# Mutating a nanobody against an ArnR1-like winged helix domain

The target was an ArnR1-like winged helix-turn-helix domain-containing protein from a Candidatus Bathyarchaeota archaeon, and the sequence may represent just one domain.

Target: MLKRYIKEIYPRAYMNKVKDNPLKIKMKLENICVAHSFFILSALKLNSNPLSIPEIAREISRLTMGKITLQDQQARGPTQTLAKRGLLREIPTYYGSRKITKYVITPLGLRYLDALERFLEALKD

Starting nanobody: QVQLAESGGGLVQPGGSLRLSCSASGGISDLNAMGWYRQAPGKQRELVASILGRWFNVTNYADSVKGRFTISRDNVEKRVYLEMNNLKPEDTAVYYCNAIWNGRDYWGQGTQVTVSS

Modelled complex:
Amino acid sequence: MLKRYIKEIYPRAYMNKVKDNPLKIKMKLENICVAHSFFILSALKLNSNPLSIPEIAREISRLTMGKITLQDQQARGPTQTLAKRGLLREIPTYYGSRKITKYVITPLGLRYLDALERFLEALKD
Amino acid sequence: QVQLAESGGGLVQPGGSLRLSCSASGGISDLNAMGWYRQAPGKQRELVASILGRWFNVTNYADSVKGRFTISRDNVEKRVYLEMNNLKPEDTAVYYCNAIWNGRDYWGQGTQVTVSS
């Protein structure tokens, strides 16, 4: 669903050419859908509190009026990958007997989101 | 602190057009989540249009206004707009500008749009 949205806006770039350009910073995107990164990072940028995977998924739906929806399991992999790359920080949080990992965007994540947005805007020829 | 002010409402005949404007002031440094809501008498406030992103904009519209309304943003002037075309009596409402900043919703005072013969 997120891939379809980006495909509608930038079909050529989405399908084949996002990483095949000499722009050096794009190489870190190969394991993350560009659309997932934009929405996950945006959701976390717009919230002052850390969010869990289900809360991130719900926030993406709210910010897009339900046009973009991720199930928890669809959001989990991309969110964990962003954290592994230092764009998010994991915050273990306890509620009763359960541990729930929450995420906050890092300064590197904010710079990455800004660069990603400029890149996506440049593809709107 | 963030302050939002709407303008551009008024009385218009069916089929007419209006352009709403919302200015943002205060300490907000990023207008990357803005929207327009409306509320008709006796009804709940509903989301009409939203724009997400700073440099790359993702826009969304309520089905009832899709194709007739256009949201846009000017980050230099710190304004968001709602271009409303082919207005119908059911579009009559108070329209509110909304911004999300640091996890909080901010609202303007609203501007009345009346579509009547």
């Amino acid at each position: 669903m997120l891939k379809r949205y980006i495909k509608e806006i930038y079909p050529r770039a989405y399908m084949n050419k996002v990483k095949d350009n000499p722009l050096k910073i794009k190489m870190k995107l190969e394991n993350i859908c560009v659309a997932h990164s934009f929405f996950i990072l945006s959701a976390l940028k717009l919230n002052s509190n850390p969010l869990s995977i289900p809360e991130i998924a719900r926030e993406i739906s709210r910010l897009t009026m339900g046009k973009i929806t991720l199930q928890d399991q669809q959001a989990r992999g991309p969110t964990q990958t962003l954290a592994k790359r230092g764009l998010l920080r994991e915050i273990p949080t306890y509620y009763g007997s359960r541990k729930i990992t929450k995420y906050v965007i890092t300064p590197l994540g904010l710079r990455y989101l800004d660069a990603l947005e400029r890149f996506l805007e440049a593809l709107k020829d | 602190q963030v302050q939002l002010a709407e303008s551009g409402g008024g009385l218009v005949q069916p089929g007419g057009s209006l352009r709403l404007s919302c200015s943002a002031s205060g300490g907000i440094s990023d207008l990357n989540a803005m929207g327009w809501y409306r509320q008709a008498p006796g009804k709940q406030r509903e989301l009409v249009a939203s724009i997400l992103g700073r440099w790359f904009n993702v826009t969304n519209y309520a089905d009832s206004v899709k194709g007739r309304f256009t949201i846009s943003r000017d980050n230099v002037e710190k304004r968001v707009y709602l271009e409303m075309n082919n207005l119908k009596p059911e579009d009559t409402a108070v329209y509110y500008c909304n911004a999300i900043w640091n996890g909080r919703d901010y609202w303007g005072q609203g501007t009345q749009v009346t579509v009547s013969s």

The site was largely helical. Target Tyr5, Ile9, Phe38, Phe39, Leu46 and Leu63 offered nonpolar surface, with Ser42 and Lys45 among them. Glu59, Arg62 and a loop carrying Met65 and Lys67 made up another part, and the stretch from Leu113 to Lys124 mixed leucines with charged side chains. The nanobody approached with its three CDR loops and some framework. Numbering is sequential along each chain and follows no antibody scheme.

All structures here were predicted, and every verdict on binding comes from scoring their interfaces, with nothing measured.

## 1. Trp55Phe and Asp105Glu

This pair left predicted binding about the same and was not kept. In CDR2, Phe55 lay against target Asp114, Glu117 and Arg118 as the tryptophan had, and retained the backbone hydrogen bond to Glu117. It could not replace the indole's hydrogen bond to Asp114, but binder Arg54 gained a salt bridge there, perhaps compensating. In CDR3, Glu105 only grazed target Arg62.

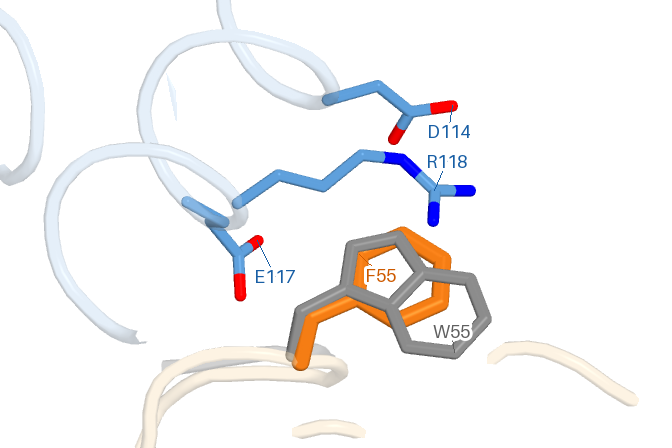
Trp55Phe beside Asp114, Glu117 and Arg118, with the old side chain gray, the new one orange and target residues blue. Dashes in these pictures mark polar contacts in a single prediction; the text counts only contacts that most of the models share.

## 2. Ala33Gly and Trp55Lys

The calculation disfavored these mutations, and both were dropped. Ala33 in CDR1 had brushed target Leu46, while Trp55 had covered Asp114, Glu117 and Arg118. The variant could not be placed reliably. Lysine might seem suited to the acidic residues, but it gives up a broad ring and brings positive charge near target Arg118. Glycine could also have loosened CDR1.

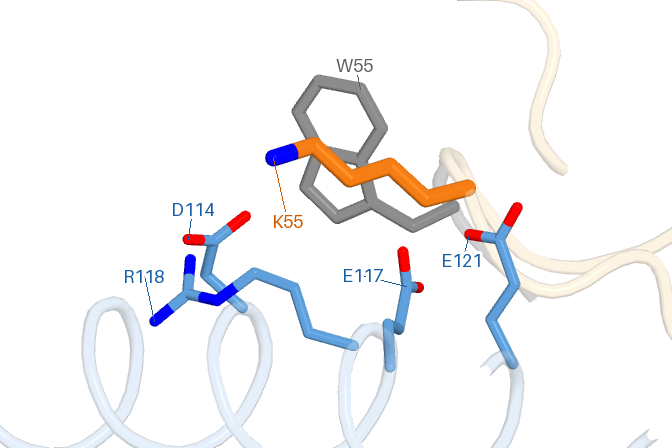
Trp55Lys with target Asp114, Glu117, Arg118 and Glu121.

## 3. Leu52Arg

Arginine here was predicted to impair binding, so leucine stayed. This CDR2 leucine had nestled against target Phe38, Phe39 and Leu63. The mutant's binding mode was uncertain, but a long, charged side chain is probably a poor occupant of such a nonpolar patch.

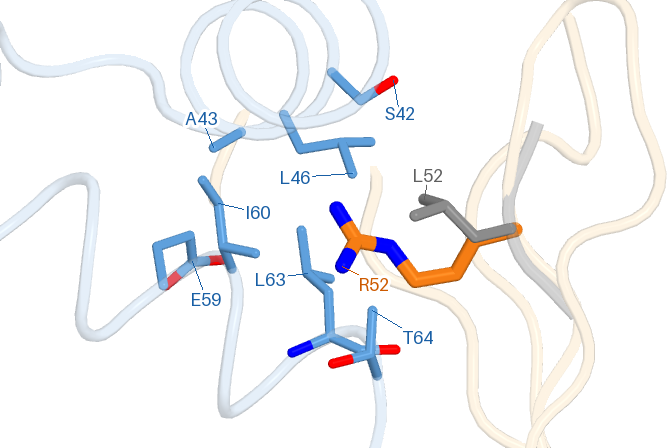
Leu52Arg laid onto the earlier design's pose, with target residues including Ser42, Leu46, Glu59 and Leu63.

## 4. Asp30Ser and Asn32Ser

Expected affinity hardly moved with these CDR1 serines, which were not adopted. Ser30 gave up the aspartate's salt bridge to target Lys45. Ser32 hydrogen-bonded to that lysine and still touched target Leu46, as the asparagine had. Either one polar interaction stood in for the other, or the salt bridge had contributed little.

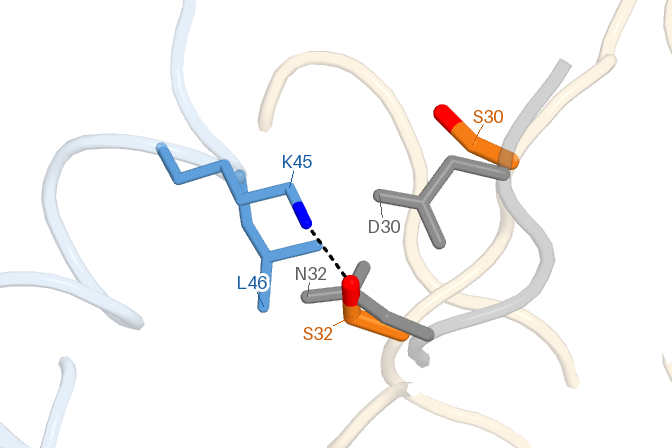
Asn32Ser and Asp30Ser near target Lys45 and Leu46.

## 5. Asp30Lys and Phe56Trp

The variant was predicted to bind more weakly and was set aside. Phe56 in CDR2 had sat among target Ile9, Phe38, Glu117, Leu120 and Lys124, with a backbone hydrogen bond to Glu117. No trustworthy pose emerged after the change. Tryptophan may have been too bulky for that niche, or Lys30 may have been repelled by target Lys45, the aspartate's former partner.

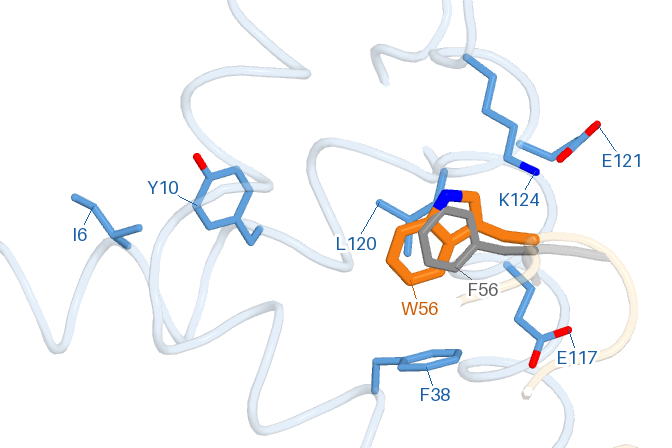
Phe56Trp among target residues including Tyr10, Phe38, Glu117, Leu120 and Lys124.

## 6. Leu52Ile and Ile100Val

Though conservative, these mutations were expected to reduce affinity, and neither was retained. Both original residues had touched target Leu63, Leu52 from CDR2 and Ile100 from CDR3. The new complex was too uncertain to interpret. Isoleucine branches closer to the backbone than leucine, and valine is shorter than isoleucine, so either could have spoiled the fit.

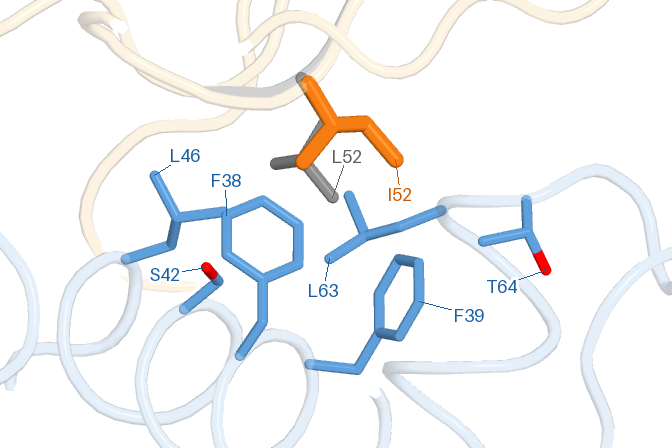
Leu52Ile with target Phe38, Phe39, Ser42, Leu46, Leu63 and Thr64.

## 7. Asp30Gly and Phe56Asn

This combination was predicted to diminish binding, leaving the starting nanobody as the best design so far. Again the pose was unreliable. Glycine removed the charge that had paired with target Lys45, and asparagine put a small amide where a ring had met target Ile9, Phe38 and Leu120. Since losing Asp30 was tolerated in step 4, the missing ring is the likelier cause, though it was not isolated.

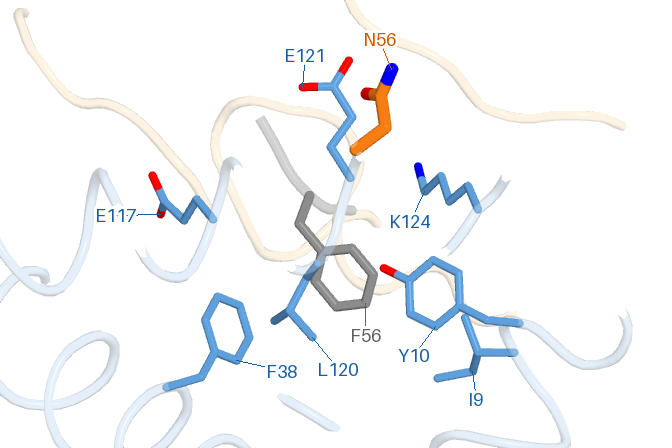
Phe56Asn among target residues including Ile9, Phe38, Glu117 and Leu120.

## 8. Asn32Trp and Trp55Ile

The calculation strongly favored this pair, and it became the best design so far. Asn32 had rested only on target Leu46. Trp32 spread across Phe38, Lys45, Leu46, Leu113 and Glu117 and hydrogen-bonded to Ser42. An indole suits such a spot, offering a wide nonpolar face together with a hydrogen-bond donor.

Ile55 gave up target Asp114 but kept Glu117 and Arg118 and reached Glu121, while binder Arg54 formed a salt bridge with Asp114. The added contacts point toward Trp32, but the two mutations share the credit.

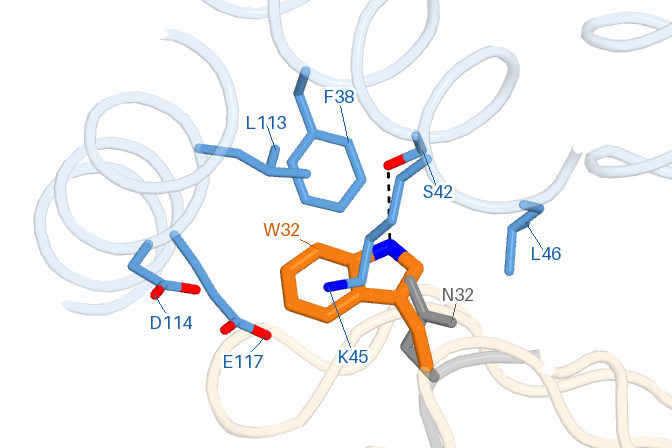
Asn32Trp with target Phe38, Ser42, Lys45, Leu46, Leu113, Asp114 and Glu117.

## 9. Trp32Asn and Arg54Asn

Binding was predicted to weaken, so Trp32 and Arg54 remained. The restored Asn32 touched only target Leu46. In CDR2, Asn54 preserved the backbone hydrogen bond to target Glu117 but lost the salt bridge to Asp114. A new salt bridge from binder Asp105 to target Arg62 evidently did not compensate. The result fits an important role for Trp32 without separating it from Arg54.

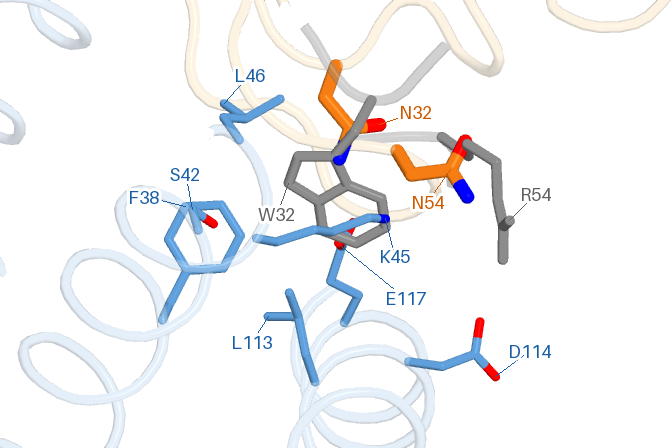
Trp32Asn and Arg54Asn, with target residues including Phe38, Ser42, Leu46, Asp114 and Glu117.

## 10. Val58Thr

This small change was expected to reduce affinity sharply and was discarded. Val58 in CDR2 had lain against target Tyr5, Phe38 and Phe39. Threonine kept only Phe39, and binder Phe56 lost touch with target Ile9. The two side chains are nearly the same shape, so the likely problem was exchanging a methyl for a hydroxyl in an aromatic cluster that offered it no hydrogen bond.

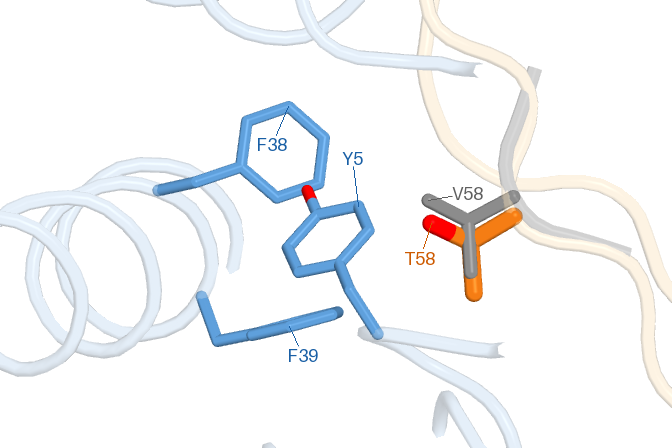
Val58Thr against target Tyr5, Phe38 and Phe39.

## 11. Ile100Trp

Tryptophan was predicted to boost binding and was carried forward. By this stage Ile100 leaned only on target Leu46. Trp100 kept that contact, extended to Glu59 and Arg62, and hydrogen-bonded to Glu59. The indole seems well matched to this border between nonpolar and charged surface. Nearby, binder Asn102 gained a backbone-to-backbone hydrogen bond with target Leu46, and binder Asp105 paired with Arg62.

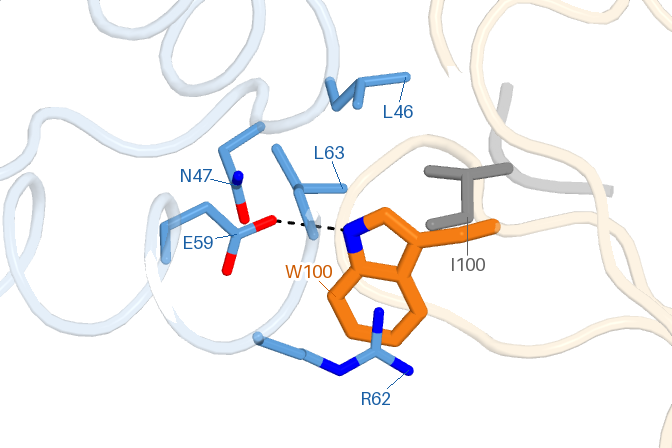
Ile100Trp with target Leu46, Asn47, Glu59, Arg62 and Leu63.

## 12. Ser50Thr

The calculation had no real preference, and serine stayed. Ser50 in CDR2 had skimmed target Leu63 and Met65. Threonine settled more fully against Met65, so there was apparently room for a methyl but little to gain from it.

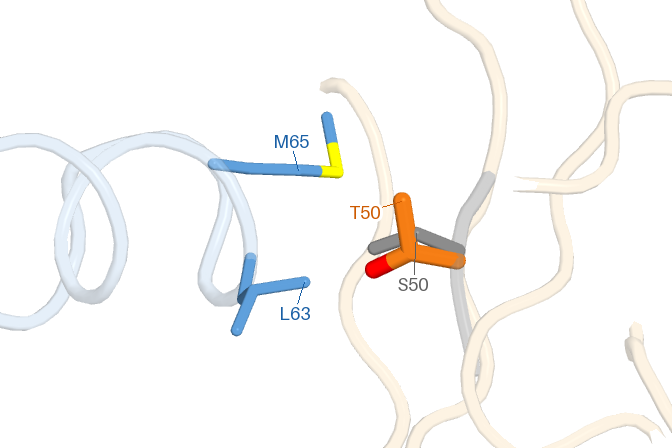
Ser50Thr beside target Leu63 and Met65.

## 13. Asn57Gln

Glutamine was expected to enhance affinity and joined the best design so far. Asn57 in CDR2 had made no consistent contact, and the longer Gln57 just reached target Lys124. Meanwhile the salt bridge from binder Asp105 to target Arg62 disappeared. These contacts do not explain the gain.

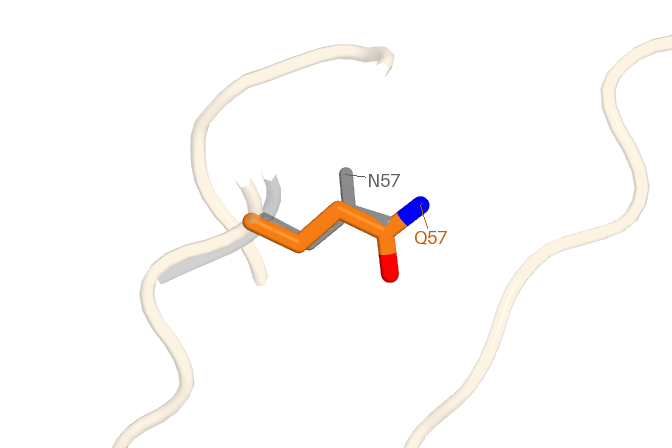
Asn57Gln, with no target residue close enough to be drawn.

## 14. Ile55Thr

The mutant was predicted to bind more weakly, and isoleucine was retained. Thr55 kept the backbone hydrogen bond to target Glu117 and added another hydrogen bond to it, but lost the contacts with Arg118 and Glu121. Covering the aliphatic parts of these charged side chains seems to matter more than an extra polar bond, consistent with the similar showing of tryptophan and phenylalanine in step 1.

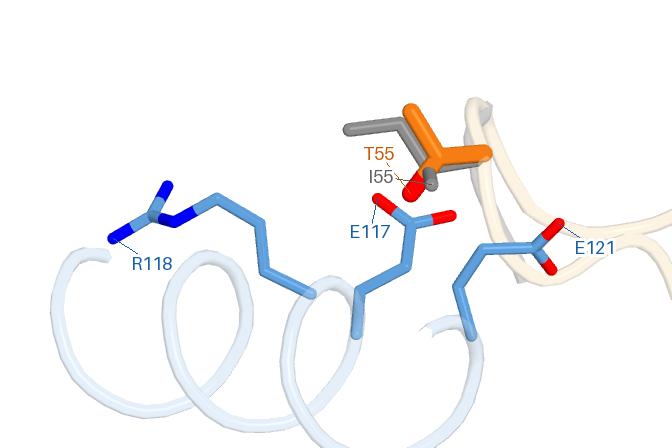
Ile55Thr with target Glu117, Arg118 and Glu121.

## 15. Ser50Gln and Phe56His

Together these were predicted to impair binding severely, and neither was kept. Ser50 had rested against target Met65, and Phe56 among Ile9, Phe38, Glu117, Leu120, Glu121 and Lys124. No dependable complex was obtained. Histidine may have been too polar for the phenylalanine's niche, or glutamine too long for the space beside Met65.

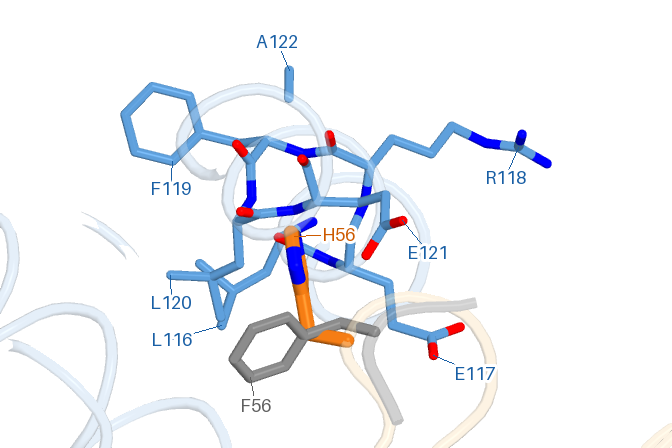
Phe56His laid onto the earlier design's pose, with target residues including Glu117, Leu120 and Glu121.

## 16. Leu52Ala

Alanine was heavily disfavored by the calculation, and leucine again stayed. Leu52 had filled the space between target Phe38, Phe39, Ser42 and Leu63. The mutant's placement was uncertain, but a lone methyl would presumably leave a cavity. With steps 3 and 6, this suggests that the position needs nonpolar bulk, and possibly leucine's particular shape.

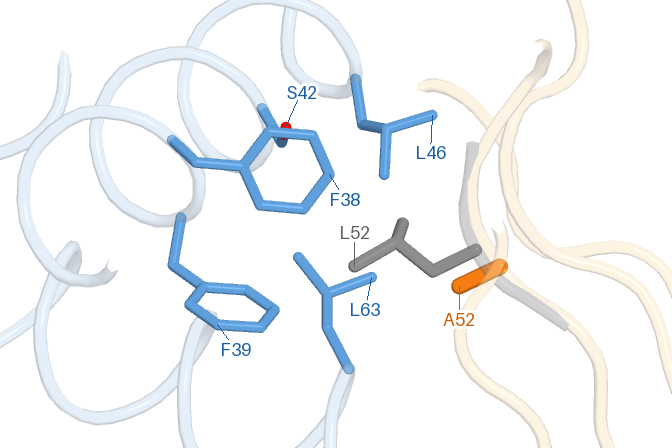
Leu52Ala with target Phe38, Phe39, Ser42, Leu46 and Leu63.

## 17. Trp100Ile

Returning to isoleucine was predicted to diminish binding, so tryptophan remained. Ile100 kept target Leu46 but lost Arg62 and Glu59, including the hydrogen bond. The backbone bond from binder Asn102 to Leu46 also went, as did the contact between binder Leu52 and target Leu63. This mirrored step 11 and suggests that the indole also helps seat its neighbors.

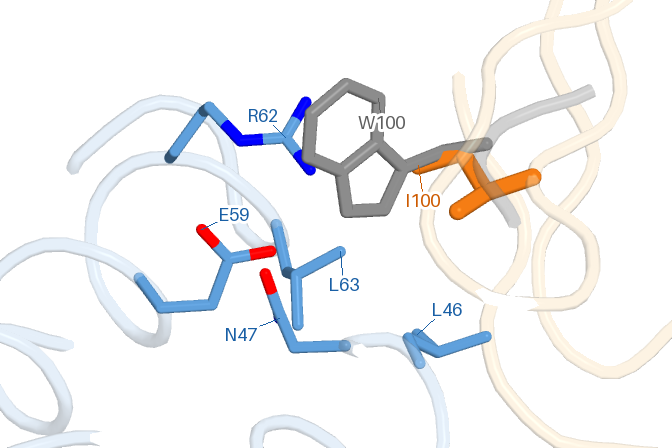
Trp100Ile with target Leu46, Asn47, Glu59, Arg62 and Leu63.

## The resulting design

The best design overall carried Asn32Trp, Trp55Ile, Asn57Gln and Ile100Trp. It was predicted to bind far more tightly than the starting nanobody, and its interface was modelled with confidence.

Final nanobody: QVQLAESGGGLVQPGGSLRLSCSASGGISDLWAMGWYRQAPGKQRELVASILGRIFQVTNYADSVKGRFTISRDNVEKRVYLEMNNLKPEDTAVYYCNAWWNGRDYWGQGTQVTVSS

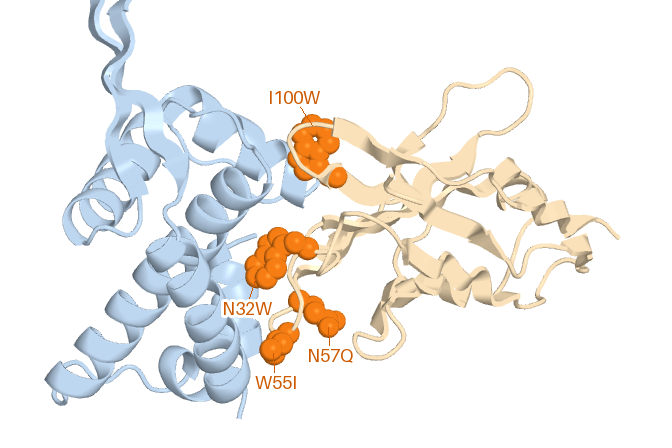
The whole final complex, with the target pale blue, the binder pale orange and side chains that differ from the start as orange spheres.

## What the predictions favor at this site

The predictions favor a nonpolar CDR2 core, with Leu52 against target Phe38, Phe39 and Leu63, and Val58 against Tyr5 and Phe39. Phenylalanine appears to suit binder position 56, near target Ile9, Phe38 and Leu120, although its replacements were all tested alongside other mutations. Binder position 55 does better with a sizeable nonpolar side chain across target Glu117 and Arg118, while the backbone of residues 54 to 56 hydrogen-bonds to Glu117.

Tryptophans are favored where a broad ring can also make a hydrogen bond: binder Trp100 to target Glu59 and, on less direct evidence, binder Trp32 to target Ser42. Both lean on target Leu46, whose backbone pairs with CDR3. Glutamine is preferred to asparagine at binder position 57, for unclear reasons.

The changes to avoid are shrinking or charging binder position 52, putting threonine at 55 or 58, and giving up the indole at 100. Salt bridges came and went without tracking predicted binding, so the calculations give more reason to protect close nonpolar packing than to add charge pairs.